Reshaping a nanobody against bacterial fasciclin

The nanobody covers a surface of bacterial fasciclin built mostly from helices and neighbouring loops, where hydrophobic side chains lie among acidic ones and stretches of exposed backbone.

Target sequence: MGDSIVDIAVADGRFTTLVAAVQAAGLAETLAGEGSFTVFAPTDDAFAALPEGTVEGLLNDIPALTDILLYHVVDGAVPAETVVTLDSATTLQGSDVTIEVRDGNVFLNGDVQVIITDIQASNGIIHVIDGVLLPQ

Starting nanobody: QVQLVESGGGLVQAGGSLRLSCAASGSIDRVIFSGWYRQAPGKQRELVAAILSNGRPEYADSVKGRFTISRDNAKNTVYLQMNSLKPGDTAVYYCNLRSLRRGRAYDYWGQGTQVTVSS

Predicted structure:
Amino acid sequence: MGDSIVDIAVADGRFTTLVAAVQAAGLAETLAGEGSFTVFAPTDDAFAALPEGTVEGLLNDIPALTDILLYHVVDGAVPAETVVTLDSATTLQGSDVTIEVRDGNVFLNGDVQVIITDIQASNGIIHVIDGVLLPQ
Amino acid sequence: QVQLVESGGGLVQAGGSLRLSCAASGSIDRVIFSGWYRQAPGKQRELVAAILSNGRPEYADSVKGRFTISRDNAKNTVYLQMNSLKPGDTAVYYCNLRSLRRGRAYDYWGQGTQVTVSS
Repeated sequence: MGDSIVDIAVADGRFTTLVAAVQAAGLAETLAGEGSFTVFAPTDDAFAALPEGTVEGLLNDIPALTDILLYHVVDGAVPAETVVTLDSATTLQGSDVTIEVRDGNVFLNGDVQVIITDIQASNGIIHVIDGVLLPQ
Repeated sequence: QVQLVESGGGLVQAGGSLRLSCAASGSIDRVIFSGWYRQAPGKQRELVAAILSNGRPEYADSVKGRFTISRDNAKNTVYLQMNSLKPGDTAVYYCNLRSLRRGRAYDYWGQGTQVTVSS
């Protein structure tokens, strides 16, 4: 069934931790379903940079995990050319992610860099990031 | 505007059963989490049972095999069947729903219902 955001993340191989987290929270159908989304997708290396035990703790705290996952999602398809015009974006979690452009690179919340942009999905857009976004 | 009302709490002897209900008033769209939490005096609130977005139930280890969460879509109500109750289950039980609406998540909480398990 087409290349949804979730389908692309599963097939890519760089997002195994993100996919496991989405499945653990039961959000796969929500993110594959009706509507259009922009996902700031942390790589497995981004998750590995978190303090030891953080991912395990979140997998055992589904409400907190859901909160963090939804903080990586913005309603609607927002291409990189739009992202660079914004000072912030409101996430599905409800809090904003700040956006800053430095030397042609996009930084979220001051220090998380967007490293690959505009991966097109049937239900939105994926931007790959090098760190995990945590609600401020 | 959504409001959650818990009911079904009370005093029960160890080994007994109670069924908690959480009725939602108003229109709720795209529920991604339905859960029961509890908080005993001097302790942090803890998740007891949940129904995830995909319908999968999750349970705290301390209640597995004794508690069952369920949902009645016709009544817009979430239930917690609590069997084989122990004094350690004594707490205020809170219902939580998380709804995804208009591009963001909203949390709704009930006011809580007291469950007291006597030995």

Every structure here is predicted, and every shift in binding is a computer model's assessment of that structure rather than a measurement. Residues are numbered sequentially along each chain, not by an antibody scheme. Each mutant is made from, and compared with, the incumbent, meaning the best design so far.

1. Q: The binder's Asn54, in CDR2, rests against target Gly26. What does N54H do?
A: Predicted affinity decreases sharply, and the starting design remains the incumbent. The model cannot place this mutant reliably, so there are no contacts to explain the result. The histidine ring may simply fit poorly so near the target's backbone.

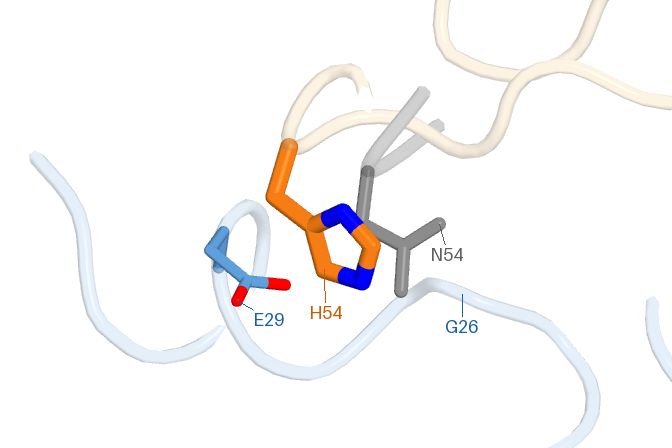
N54H, with the old side chain in gray, the new one in orange, and target Gly26 and Glu29 in blue. The close-ups each come from a single predicted structure, whose polar contacts are dashed; the text counts only contacts that most of the models share.

2. Q: In CDR3, Gly103 only grazes target Asp75, Thr91 and Leu92. What comes of giving it a branched side chain with G103I?
A: Predicted binding is essentially unchanged, and glycine stays. Isoleucine skims the same residues, apparently finding little surface to bury.

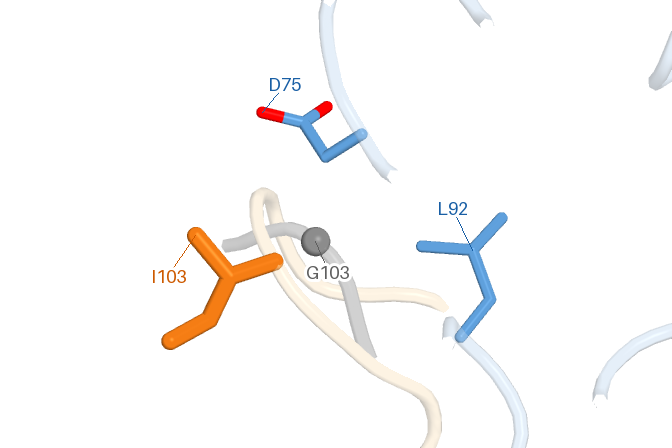
G103I beside target Asp75 and Leu92.

3. Q: Leu52 in CDR2 lies against target Gly26 and Ile62. How does trimming it with L52A fare?
A: It is strongly favored by the calculation, and this mutant becomes the incumbent. Alanine still touches Ile62. The binder's Ile32 and Phe33 now reach target Thr66, and its Arg30 meets target Thr30, although its Ser53 loses a hydrogen bond to that threonine. Leucine's bulk probably keeps CDR1 from settling onto the surface.

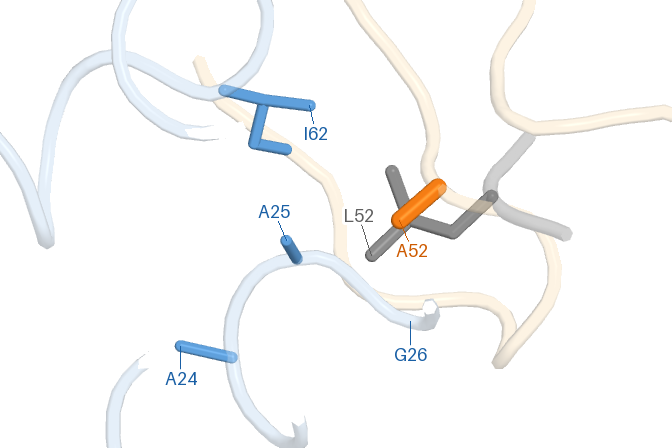
L52A with target Ala24, Ala25, Gly26 and Ile62.

4. Q: The ring of Phe33, in CDR1, covers target Ile62, Pro63 and Thr66. What happens when F33E puts an acid there?
A: Predicted binding is greatly reduced, and the change is dropped. Glutamate touches Pro63 and hydrogen-bonds to Thr66 but leaves Ile62, while the binder's Ile32 loses Thr66. Contacts gained in CDR2 apparently cannot pay for placing a charge on a largely hydrophobic patch.

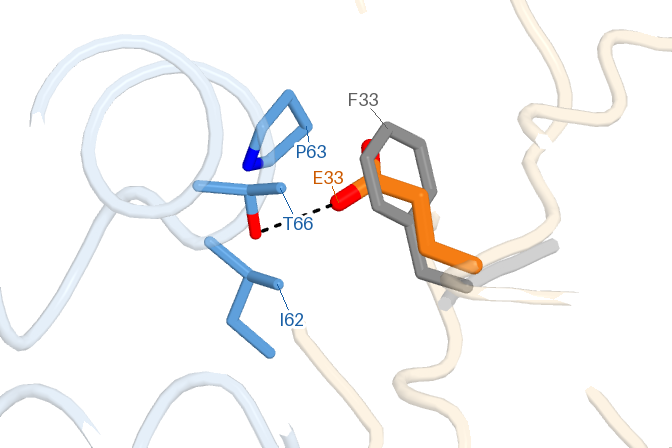
F33E with target Ile62, Pro63 and Thr66.

5. Q: Arg104 in CDR3 leans on target Leu92. What if R104E reverses its charge?
A: Predicted affinity is lower, so arginine stays. Glutamate lies against target Gly94 instead. Losing the leucine contact may matter, as may bringing a negative charge to an already acidic target.

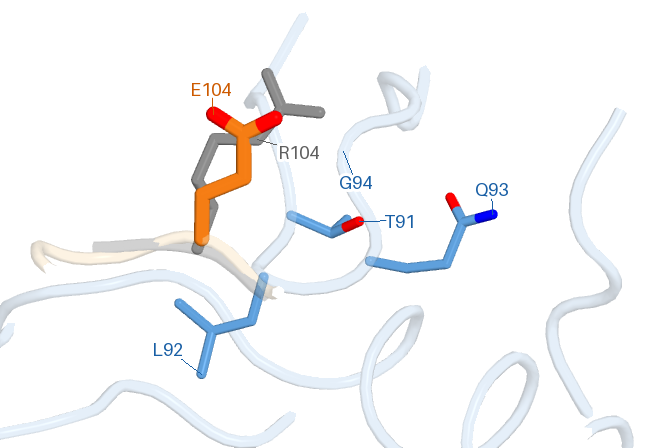
R104E near target Thr91, Leu92, Gln93 and Gly94.

6. Q: Ile32 in CDR1 contacts target Leu27 and Thr66. What follows when I32T makes it smaller and more polar?
A: The change is predicted to be harmless, but the incumbent stands. Threonine keeps Leu27 and gives up Thr66. Elsewhere, gains such as binder Leu100 meeting target Leu70 may offset the loss of a hydrogen bond from binder Arg30 to target Thr30.

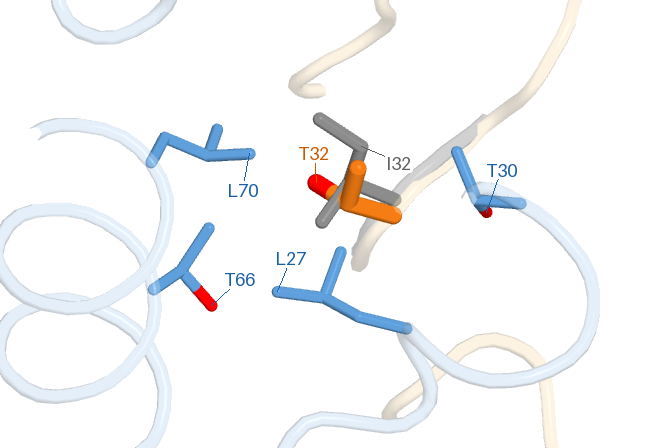
I32T among target Leu27, Thr30, Thr66 and Leu70.

7. Q: Arg98 in CDR3 forms a salt bridge with target Asp67. Where does R98E lead?
A: It is predicted to be very harmful and is discarded. No dependable binding arrangement emerges. The likely cause is that an attraction between opposite charges becomes a repulsion between acids.

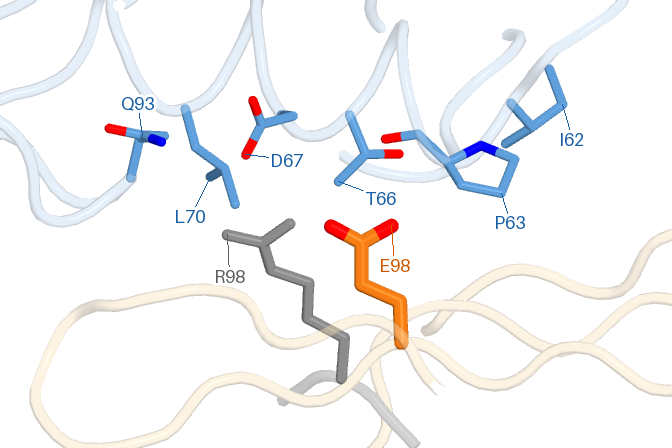
R98E with target Asp67 and nearby Pro63, Thr66 and Leu70.

8. Q: The binder's Phe33 sits on target Ile62, Pro63 and Thr66. What does adding a hydroxyl with F33Y do?
A: Predicted affinity increases, giving a new incumbent. Tyrosine covers the same residues with no new hydrogen bond evident, so the contacts do not explain the gain. Its ring presumably preserves the packing that glutamate disrupts.

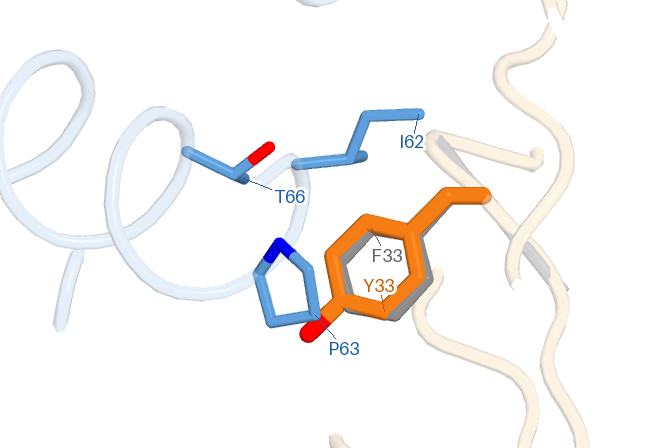
F33Y with target Ile62, Pro63 and Thr66.

9. Q: In the incumbent, Asn54 touches target Gly26 and hydrogen-bonds to the backbone of target Gln23. What if N54G removes its side chain?
A: The mutant is disfavored by the calculation and set aside. Glycine makes only glancing contact with Gly26, and the hydrogen bond is gone. That loss, perhaps with a floppier loop, is the probable cost.

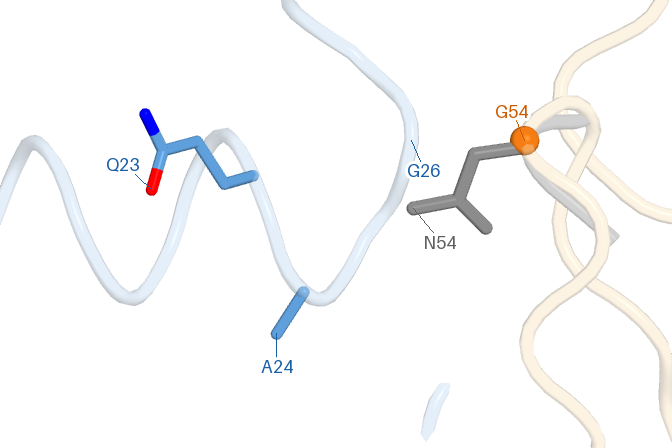
N54G beside target Gln23, Ala24 and Gly26.

10. Q: Glu58 in CDR2 lies along target Asn60, Asp61 and Ile62, hydrogen-bonding to the backbone of Asp61 and Ile62, with its charge near that of Asp61. How does E58N compare?
A: Predicted binding is improved, and this mutant takes over as incumbent. Asparagine touches the same stretch and bonds to the backbone of Asn60 and Ile62, while binder Ala50 gains contact with target Pro63. The neutral amide probably relieves repulsion while still pairing with the backbone.

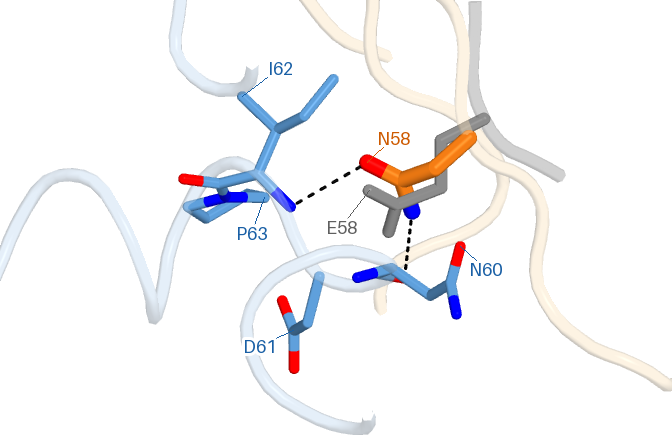
E58N along target Asn60, Asp61, Ile62 and Pro63.

11. Q: The binder's Gly103 now just brushes target Asp75 and Leu92. What does an aromatic ring do here, in G103F?
A: Predicted affinity is about the same, and the change is not kept. The ring rests on Asp75, and binder Arg104 picks up target Gly94. A nonpolar ring probably gains little from an acidic partner.

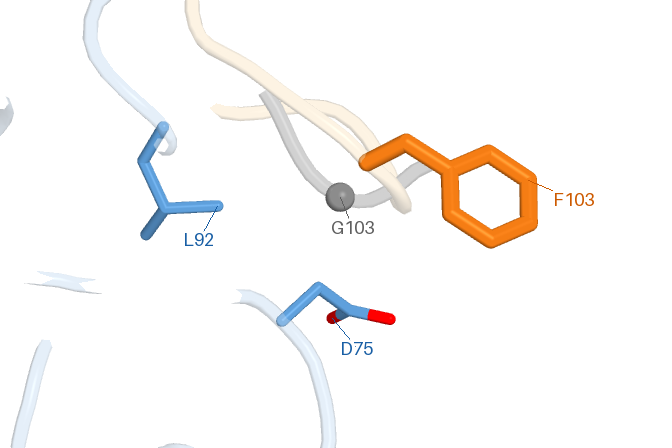
G103F beside target Asp75 and Leu92.

12. Q: Arg56 in CDR2 presses on target Ala24 and hydrogen-bonds to the target's backbone at Ala24 and Leu59. What is the effect of R56N?
A: It is predicted to be harmless, though the incumbent keeps arginine. Asparagine retains only the bond to Ala24, which suggests that donating this bond matters more than length or charge.

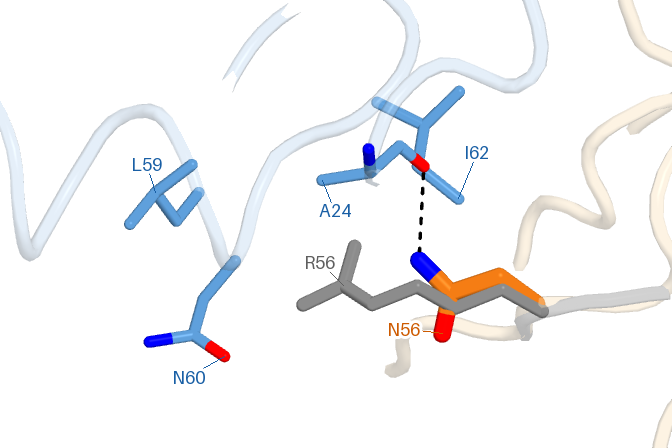
R56N with target Ala24, Leu59, Asn60 and Ile62.

13. Q: Pro57 in CDR2 scarcely reaches target Ile62. What happens when P57Q replaces its ring with a flexible side chain?
A: Predicted binding is practically unchanged, and proline stays. Glutamine makes equally faint contact with Ile62, so this position seems peripheral.

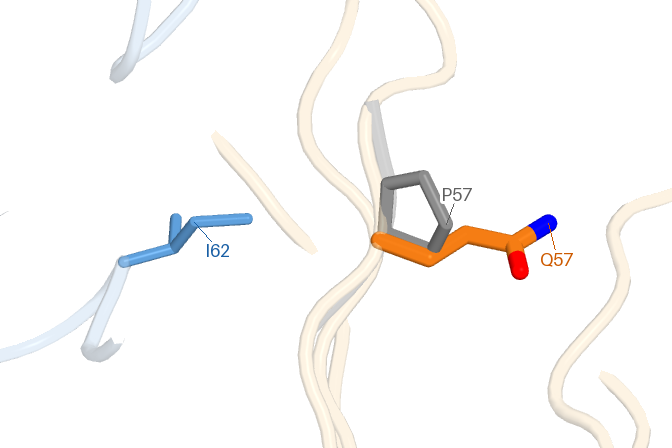
P57Q near target Ile62.

14. Q: Ala105 in CDR3 shares a backbone-to-backbone hydrogen bond with target Leu92. How does A105D fare?
A: Predicted affinity decreases, and alanine stays. Aspartate touches target Leu70, but the backbone bond disappears and binder Arg104 comes away from Leu92. A charge beside a hydrophobic residue may push the loop out of position.

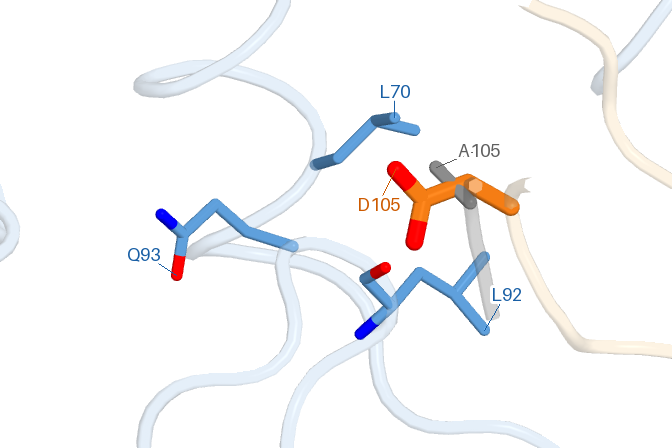
A105D with target Leu70, Leu92 and Gln93.

15. Q: The binder's Tyr33 spans target Ile62, Pro63 and Thr66. What does Y33E do in the present incumbent?
A: It is strongly disfavored by the calculation and goes no further. Glutamate again touches Pro63, bonds to Thr66 and abandons Ile62. The binder's Ala52, Arg56 and Asn58 also lose contacts, though its Arg98 gains a bond to the Pro63 backbone. Once more, the patch appears to prefer a ring to a charge.

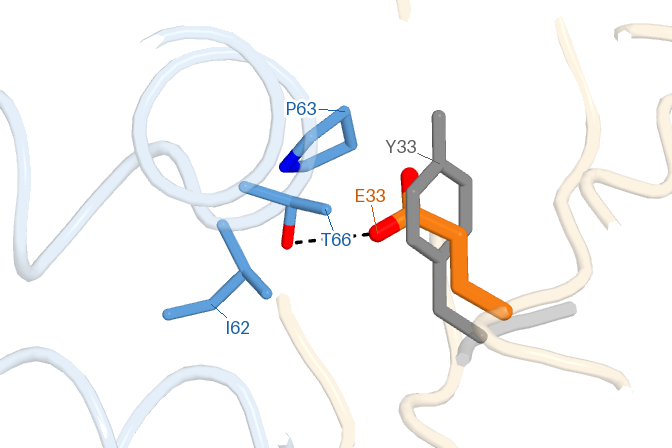
Y33E with target Ile62, Pro63 and Thr66.

16. Q: The binder's Arg56 still touches target Ala24 and bonds to the backbone there and at target Leu59. What about R56V?
A: Predicted affinity is much lower, and the incumbent holds. Valine merely grazes target Ile62, and binder Asn58 loses contact with target Asp61. Unlike those of arginine and asparagine, valine's side chain cannot donate a hydrogen bond to Ala24, which plausibly explains the difference.

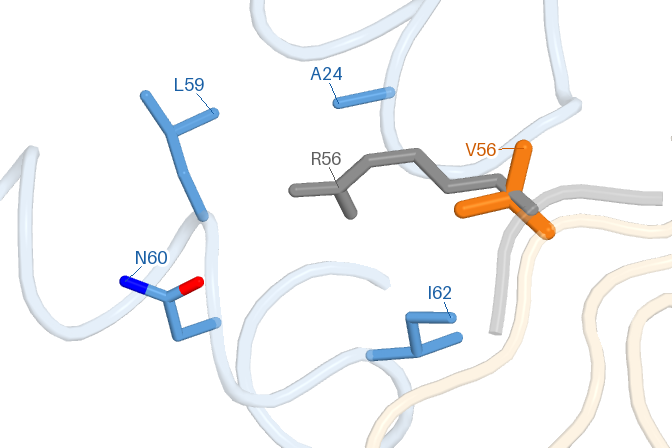
R56V with target Ala24, Leu59, Asn60 and Ile62.

17. Q: The backbone of binder Ala105 pairs with that of target Leu92. What comes of adding a hydroxyl with A105S?
A: Predicted binding is more or less unchanged, so alanine remains. Serine preserves the pairing and adds its own bond to the Leu92 backbone, while binder Arg98 and Arg104 gain contacts with target Thr66 and Gly94, respectively. The new bond may only repay the cost of taking the hydroxyl out of water.

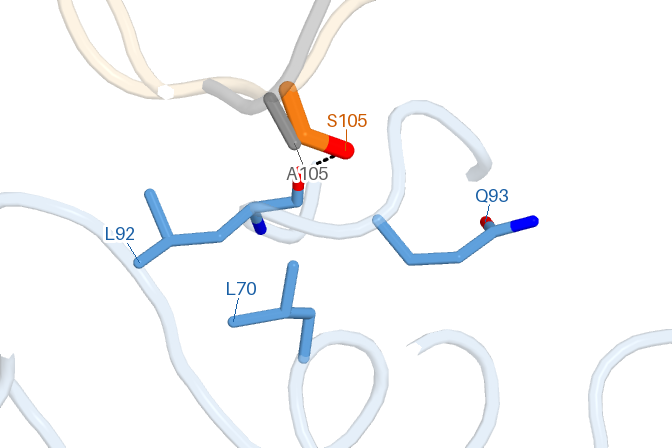
A105S with target Leu70, Leu92 and Gln93.

18. Q: The binder's Asn54 bonds to the backbone of target Gln23 and lies against target Gly26. What does N54P do?
A: The change is predicted to be very harmful and is rejected. Proline keeps Gly26 but loses the Gln23 bond, and binder Ser53 and Arg56 lose their bonds to target Gly26 and Ala24. Its rigid ring probably distorts CDR2, spreading the loss to its neighbours.

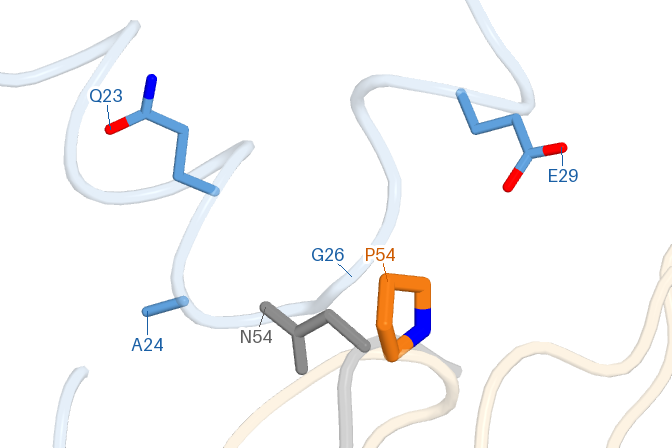
N54P with target Gln23, Ala24, Gly26 and Glu29.

The best design overall is mutant 10, which carries L52A, F33Y and E58N. Its predicted affinity is much higher than that of the starting nanobody, and its interface is modelled with confidence.

Final nanobody: QVQLVESGGGLVQAGGSLRLSCAASGSIDRVIYSGWYRQAPGKQRELVAAIASNGRPNYADSVKGRFTISRDNAKNTVYLQMNSLKPGDTAVYYCNLRSLRRGRAYDYWGQGTQVTVSS

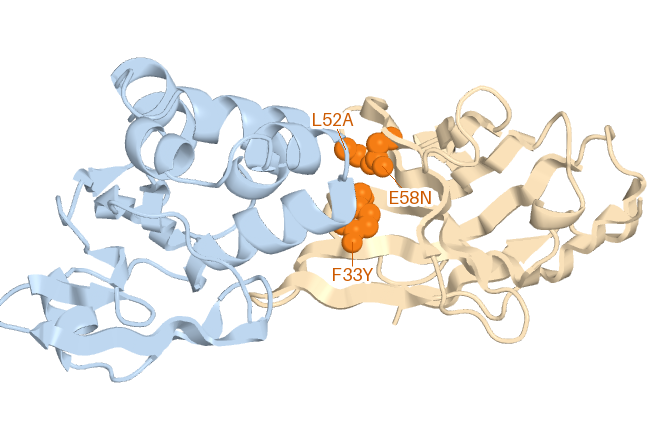
The whole final complex, with the target in pale blue, the binder in pale orange and the side chains that differ from the start as orange spheres.

What, then, does this target want from a binder? Over the target's Ile62, Pro63 and Thr66, the predictions favor an aromatic ring at binder position 33, tyrosine ahead of phenylalanine, and a small residue such as alanine at 52. Along the target's exposed backbone they favor hydrogen-bonding side chains in CDR2: asparagine at 54, a donor such as arginine or asparagine at 56, and a neutral amide at 58. In CDR3 they favor Arg98 facing target Asp67, Arg104 against target Leu92, and a small uncharged residue at 105 that preserves the backbone pairing.

The predictions argue against acids at binder positions 33, 58, 98, 104 and 105, against leucine's bulk at 52, against valine at 56, and against histidine, glycine or proline at 54. Positions 32, 57 and 103 tolerate the changes tried without benefiting from them, and an added contact does not by itself raise predicted affinity.